# Shaping a nanobody against a transposon-transfer assisting protein

The nanobody covers a mostly helical surface of its target, a transposon-transfer assisting family protein from Anaerotruncus rubiinfantis, where aromatic and aliphatic side chains mix with polar and charged ones. All structures and effects on binding here are computed, and none has been tested experimentally.

Target sequence: MNPFTTEEMALLCLYDTSSRANLLNDLYTVRPYIDDPEMLVLSKSAASKLIHMSKEDFDRIVFKSPLPQESGADGC

Starting nanobody: EVQLVESGGGLVQAGGSLRLSCVASGIIISEHDLAWYRQPPGNERDWVATIIEGVPDYADSVKGRFTVSRDNAKNTLYLQMNSLEPEDTATYYCWDFDEKIWGQGTLVTVSS

A model of the two together, with the target as the first chain:
Amino acid sequence: MNPFTTEEMALLCLYDTSSRANLLNDLYTVRPYIDDPEMLVLSKSAASKLIHMSKEDFDRIVFKSPLPQESGADGC
Amino acid sequence: EVQLVESGGGLVQAGGSLRLSCVASGIIISEHDLAWYRQPPGNERDWVATIIEGVPDYADSVKGRFTVSRDNAKNTLYLQMNSLEPEDTATYYCWDFDEKIWGQGTLVTVSS
Repeated sequence: MNPFTTEEMALLCLYDTSSRANLLNDLYTVRPYIDDPEMLVLSKSAASKLIHMSKEDFDRIVFKSPLPQESGADGC
Repeated sequence: EVQLVESGGGLVQAGGSLRLSCVASGIIISEHDLAWYRQPPGNERDWVATIIEGVPDYADSVKGRFTVSRDNAKNTLYLQMNSLEPEDTATYYCWDFDEKIWGQGTLVTVSS
């Protein structure tokens, strides 16, 4: 089951979703540079969920932008 | 005034170990989410490790070699670095996610 909200999925699709470790690395690398408080809360929420899931649970997540894409891509 | 002061850096041979310290003032370290970052020469700052809600996590490149810990009595965050490699050469920074402040950094140089 996908633990992320629509907003969290949209955020995560901005980064490298190929592995839990790579995604966490991206989220933590950019975090000091997030100025928008709502985006910071969203980033913290997504990172907390990622930290508490197994790599197996992560590998079952389908990262898909909740917004329509002109290309119709399957992933982010 | 909130301050983070890193120390413990230096020159070490590959395979060696160092323990970095980040002494905090103006906050209670056990109540904050904290991190270690590093900036290799000529590169941007890169995430190394976090301790968020008491749970440590690590970048893949350091997992199994580095350990983050805290000493609440000394209000200090530590980074134990083992099996150091030349690519670990960087200035290491302590970061407080809640206060959005950096320390001044401590230089680690790993020679081959």

Numbering is sequential along each chain and follows no antibody scheme. Substitutions are always in the binder, and each step builds on the best design so far and is compared with it.

## The CDR2 and CDR3 loops

Step 1, Glu53Ile in CDR2, ranks lower than the starting design. Neither version settles into a reliable pose, so contacts cannot explain the difference. Glu53 stays.

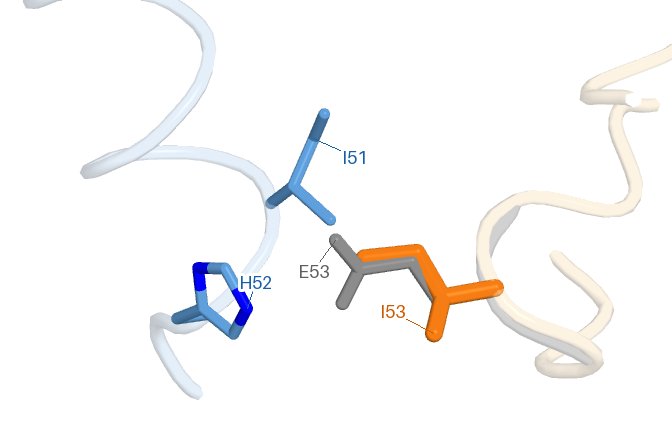
Glu53Ile near target Ile51 and His52, with the old binder laid onto the new pose, the old side chain gray, the new one orange and target residues blue. Only one of the repeated predictions is pictured each time, with dashes for its possible hydrogen bonds; the description keeps to bonds found in a majority of the models.

Step 2 combines Ile52His, Asp57Phe, Phe97Met and Lys100Arg for a predicted gain, and all four are carried forward. A credible pose now appears. In CDR2, His52 hydrogen-bonds to target Tyr28 and rests against Ala47, Ser48 and Ile51, while binder Phe57 meets target Leu24.

In CDR3, Met97 lies against target Tyr28. Binder Arg100 contacts target Leu40 and hydrogen-bonds to the backbone of Arg31, Pro32 and Ile34, a role suited to arginine's several donors. No single substitution can be given the credit.

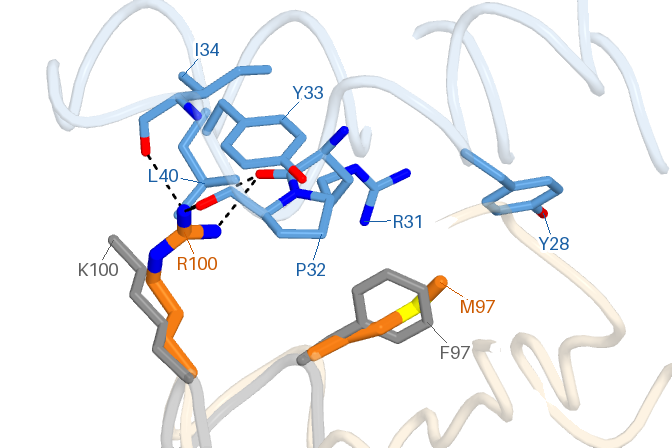
Lys100Arg and Phe97Met beside target Tyr28, Arg31 through Ile34, and Leu40.

Step 3, Glu53Tyr, comes out behind in the prediction. Binder Glu53 hydrogen-bonds to target Ser48, whereas the tyrosine variant has no dependable placement. A carboxylate probably suits that serine better than a bulky ring does.

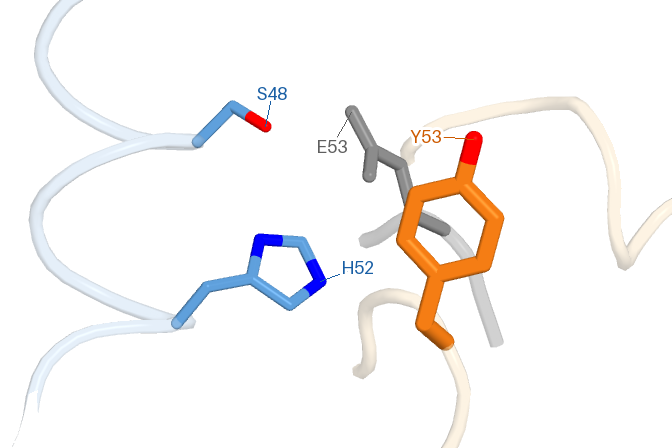
Glu53Tyr beside target Ser48 and His52.

## Around target Tyr28 and Ser48

Step 4, Met97Leu, ranks about level, so Met97 is kept. Both side chains lean on target Tyr28, suggesting that either medium-sized hydrophobic residue can cover this part of the ring.

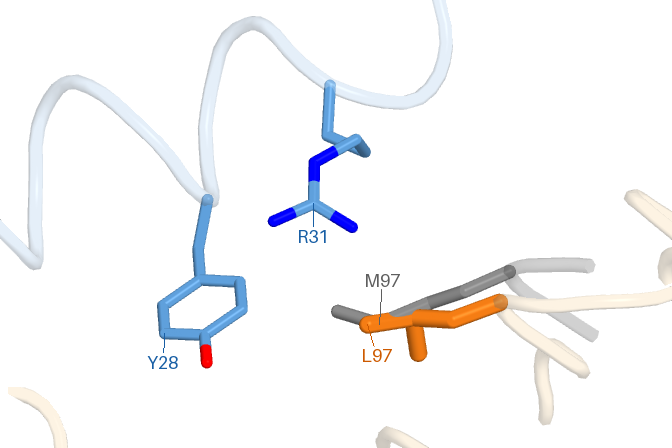
Met97Leu next to target Tyr28 and Arg31.

In step 5, Thr50Val, Glu53Asn, Met97Val and Asp98Tyr bring a large predicted loss. Beforehand, binder Thr50 and Met97 touch target Tyr28, Glu53 bonds to target Ser48, and Asp98 forms a salt bridge with target Lys44. Afterward the pose is uncertain. Removing two carboxylates may matter, but so may the shorter side chain at 97.

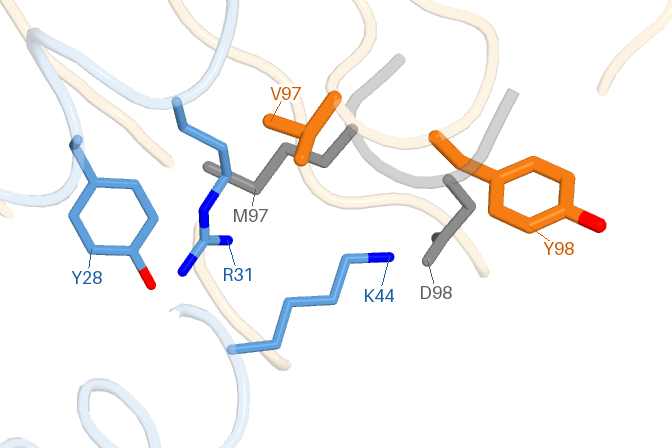
Met97Val and Asp98Tyr with target Tyr28, Arg31 and Lys44.

Step 6 tries Glu53His, which ranks lower. The arrangement with a hydrogen bond to target Ser48 gives way to an unresolved one. Histidine can also form hydrogen bonds, so glutamate's charge or reach seems to count beyond simple polarity.

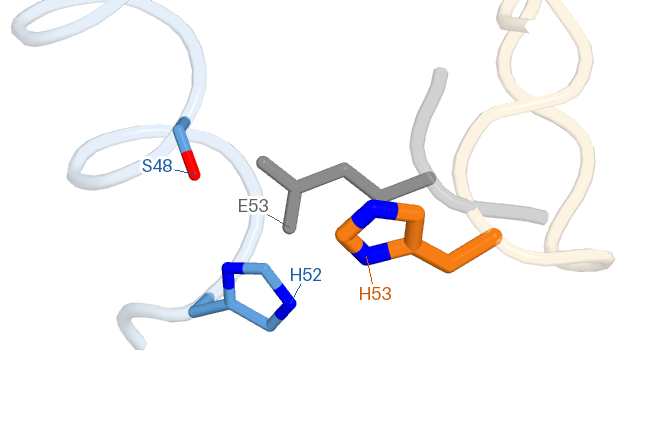
Glu53His near target Ser48 and His52.

## The flanks at target Leu24 and Leu40

Step 7, Phe57Gly, leaves the prediction essentially unchanged, and Phe57 stays. The ring's contact with target Leu24 goes, and glycine only grazes target Ile51. Elsewhere, binder Val55 gains contact with target His52, while binder Lys63 approaches the likewise positive target Arg20. The ring appears dispensable, perhaps because these changes offset one another.

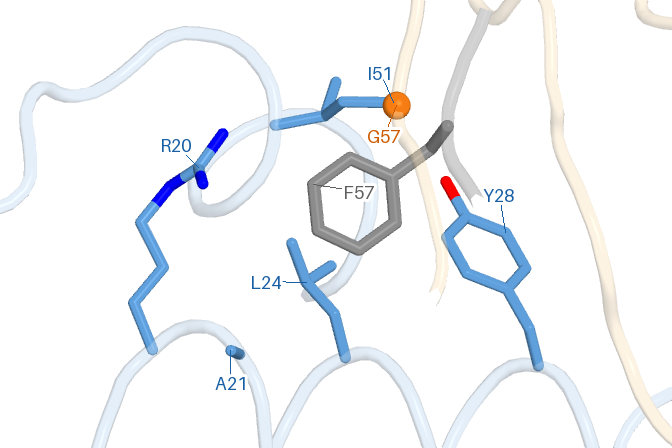
Phe57Gly among target Arg20, Leu24 and Ile51.

Step 8 pairs Asp98Leu with Arg100Tyr, and the result is a predicted loss with no trustworthy pose. Leucine cannot keep the salt bridge to target Lys44, and tyrosine's single hydroxyl is unlikely to replace arginine's bonds to the target backbone. Either change could be responsible.

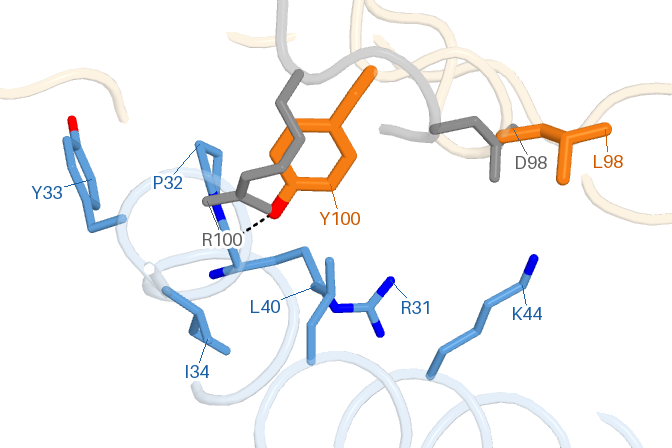
Arg100Tyr and Asp98Leu with target Arg31 through Ile34, Leu40 and Lys44.

With Thr50Asn, His52Trp, Phe57Tyr and Arg100Tyr, step 9 ranks lower. The original residues engage target Tyr28, Leu24 and the backbone around Pro32, but the variant cannot be placed with confidence. Crowding by tryptophan and the loss of arginine's donors are both plausible causes.

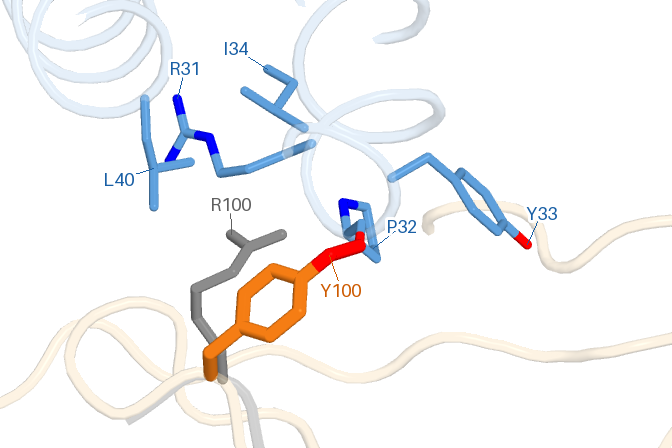
Arg100Tyr against target Arg31 through Ile34 and Leu40.

## The face spanning target Tyr28, Arg31 and Ile51

Step 10 makes His52Met, Glu53Asp, Met97Phe and Arg100Lys, and comes out behind in the prediction, without a clear pose. Methionine cannot reproduce histidine's hydrogen bond to target Tyr28. The charge-preserving swaps may cost something too, since aspartate has less reach toward target Ser48 and lysine offers fewer donors than arginine.

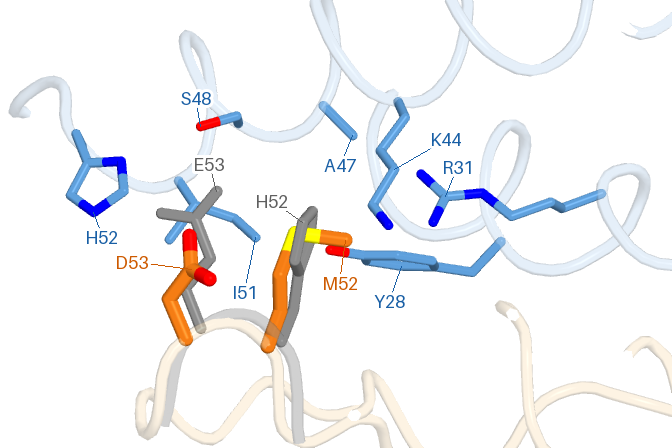
His52Met and Glu53Asp facing target Tyr28, Ser48, Ile51 and His52.

Step 11, His52Arg alone, ranks far lower. Histidine fits against target Tyr28, Ala47, Ser48 and Ile51, while arginine leaves the complex poorly defined. A long, positive side chain probably sits badly so near target Arg31 and Lys44.

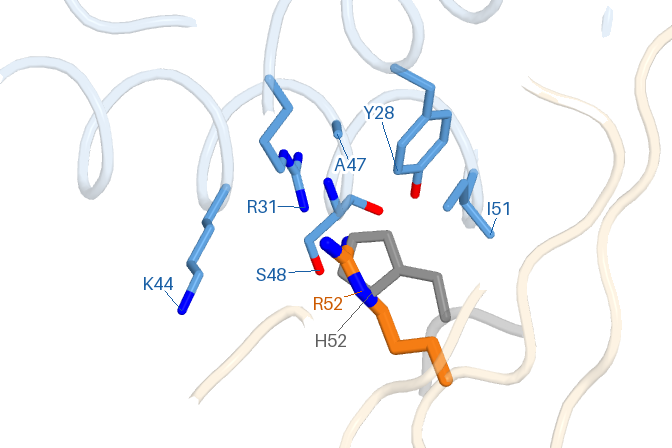
His52Arg amid target Tyr28, Arg31, Lys44 and Ile51.

Phe57His and Asp98Leu, in step 12, give a predicted loss. The old residues supply the contact with target Leu24 and the bridge to target Lys44, and the new pair yields no reliable docking. Since glycine is tolerated at 57, losing Asp98 is the likelier cause, though histidine could carry its own penalty.

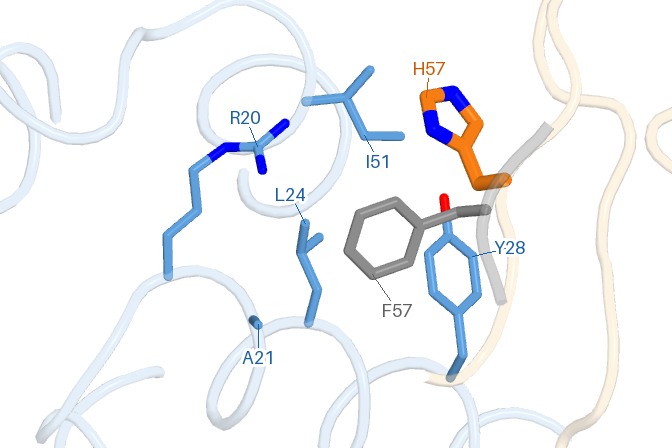
Phe57His near target Arg20, Leu24 and Ile51.

Step 13 introduces Thr50Val, His52Arg, Ala59Ile and Asp98Tyr, and falls far behind in the prediction. Binder Ala59 only brushes target Asn25, while the other three original residues engage target Tyr28 or Lys44. No convincing pose remains. His52Arg could be enough to explain this, given its effect alone.

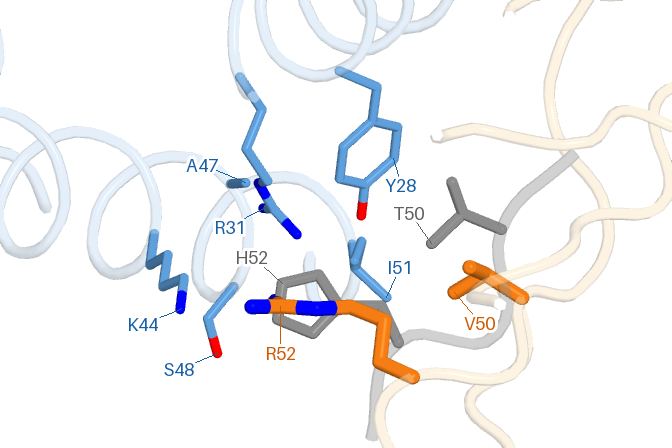
His52Arg and Thr50Val with target Tyr28, Arg31, Lys44 and Ile51.

Step 14 introduces His52Glu and Trp95Tyr for a large predicted gain, and both enter the best design so far. Binder Glu52 keeps the hydrogen bond to target Tyr28 and the contact with Ile51, and adds a salt bridge to Arg31. Binder Tyr95 touches target Pro32, where tryptophan touches both Arg31 and Pro32.

Nearby, binder Asp33 gains a salt bridge to target Lys44, and Met97 now reaches target Arg31. Charge complementarity would explain both this result and arginine's poor showing at 52, although the two substitutions are not tested separately.

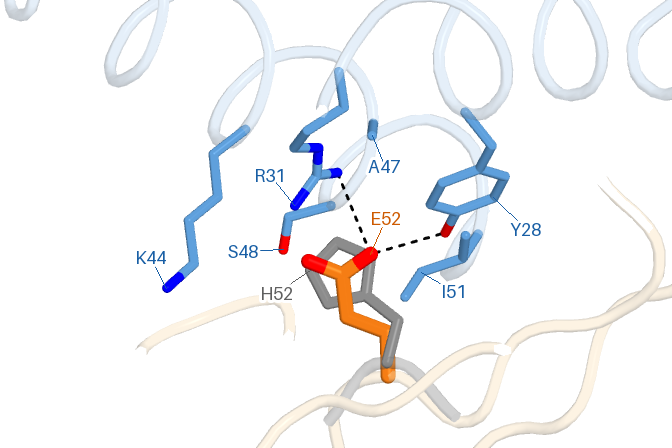
His52Glu amid target Tyr28, Arg31, Lys44 and Ile51.

Step 15 applies Glu52Tyr, Phe57Tyr, Ala59Thr and Tyr95Trp, and ranks far lower, with the pose again in doubt. Tyrosine at 52 cannot form the salt bridge to target Arg31, which is a likely contributor. The other substitutions also alter residues touching the target at Leu24, Asn25 and Pro32, so the blame may be shared.

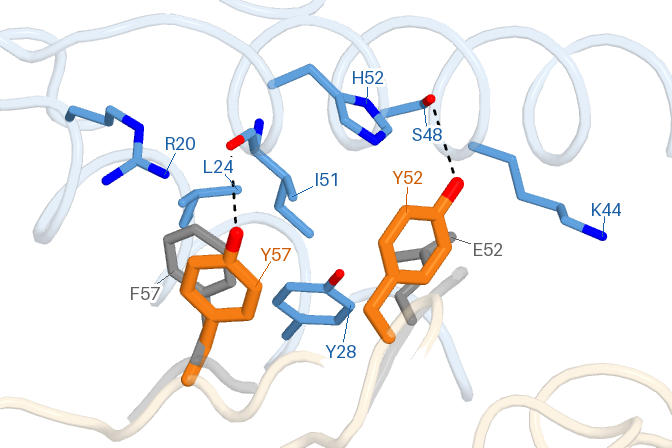
Glu52Tyr and Phe57Tyr with target Arg20, Leu24, Tyr28 and Ile51.

In step 16, Glu52His, Glu53Asp, Met97Phe and Arg100Lys produce a large predicted loss. Binder His52 merely skims target Ser48, without glutamate's bonds to target Tyr28 and Arg31, and Asp53 finds no consistent partner. Of arginine's backbone bonds, Lys100 retains only the one to target Ile34. Binder Asp33 and Asp98 both lose their bridges to target Lys44. Phe97 still covers target Tyr28 and Arg31, which points to the polar network as the probable source of the loss.

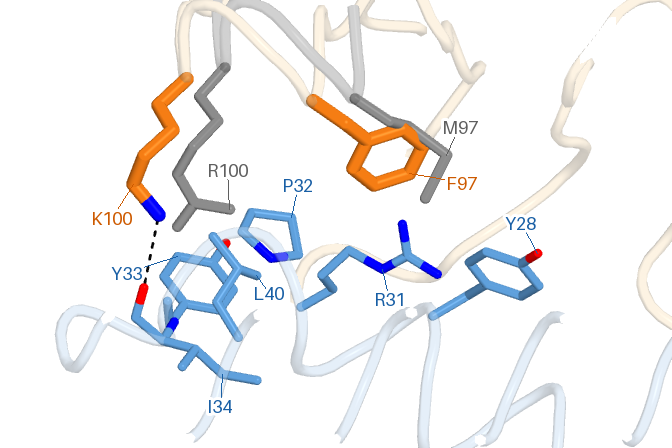
Arg100Lys and Met97Phe beside target Tyr28, Arg31 through Ile34, and Leu40.

Step 17, Phe57Val, comes out ahead in the prediction and is kept. In this background phenylalanine touches target Arg20, Leu24 and Ile51, whereas valine touches only Ile51. Its neighbors gain contacts, however: binder Glu53 with target His52, and binder Val55 with target Ile51 and His52. A smaller side chain may let CDR2 settle closer, with valine retaining hydrophobic contact that glycine largely lacks.

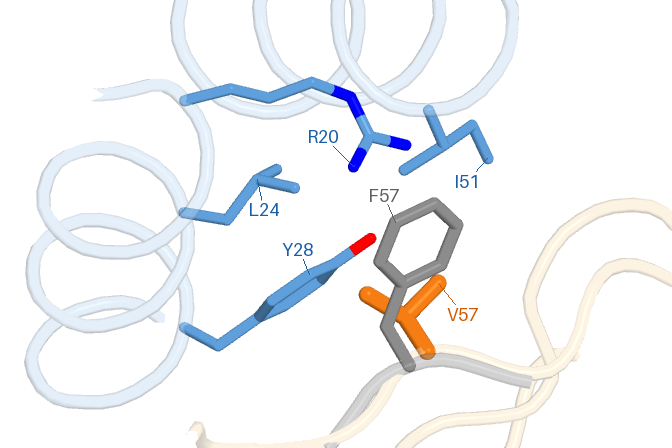
Phe57Val among target Arg20, Leu24, Tyr28 and Ile51.

## The whole interface

The design from step 17 is the best overall, ranking far higher than the start and with a confidently predicted interface. It carries Ile52Glu, Asp57Val, Trp95Tyr, Phe97Met and Lys100Arg.

Final nanobody: EVQLVESGGGLVQAGGSLRLSCVASGIIISEHDLAWYRQPPGNERDWVATIEEGVPVYADSVKGRFTVSRDNAKNTLYLQMNSLEPEDTATYYCYDMDERIWGQGTLVTVSS

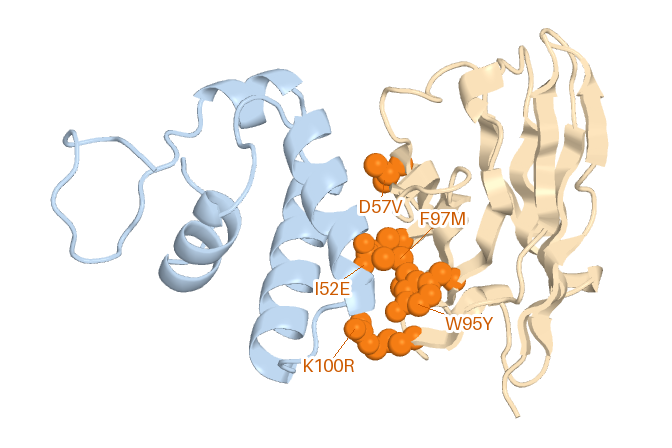
The final complex, with the target pale blue, the binder pale orange and side chains that differ from the start as orange spheres.

The predictions favor a binder that encloses target Tyr28 and Pro32. Framework Tyr37 and Trp47 join Thr50 and Met97 around the tyrosine, and Tyr37 also bonds to its backbone. Binder Tyr37, Tyr95 and Trp102 cover the proline. Leucine serves about as well as methionine at 97 in the background tested. At 57, a compact valine is preferred to phenylalanine, joining Val55 against target Ile51.

Around this core, the models favor Glu52 for target Tyr28 and Arg31, Glu53 for target Ser48, Asp98 for target Lys44, and Arg100 for the target backbone around Pro32. They argue most directly against arginine at 52 and against isoleucine, tyrosine or histidine at 53. Large aromatics at 52 and replacements of Asp98 or Arg100 also look unfavorable, though that evidence comes only from combined substitutions.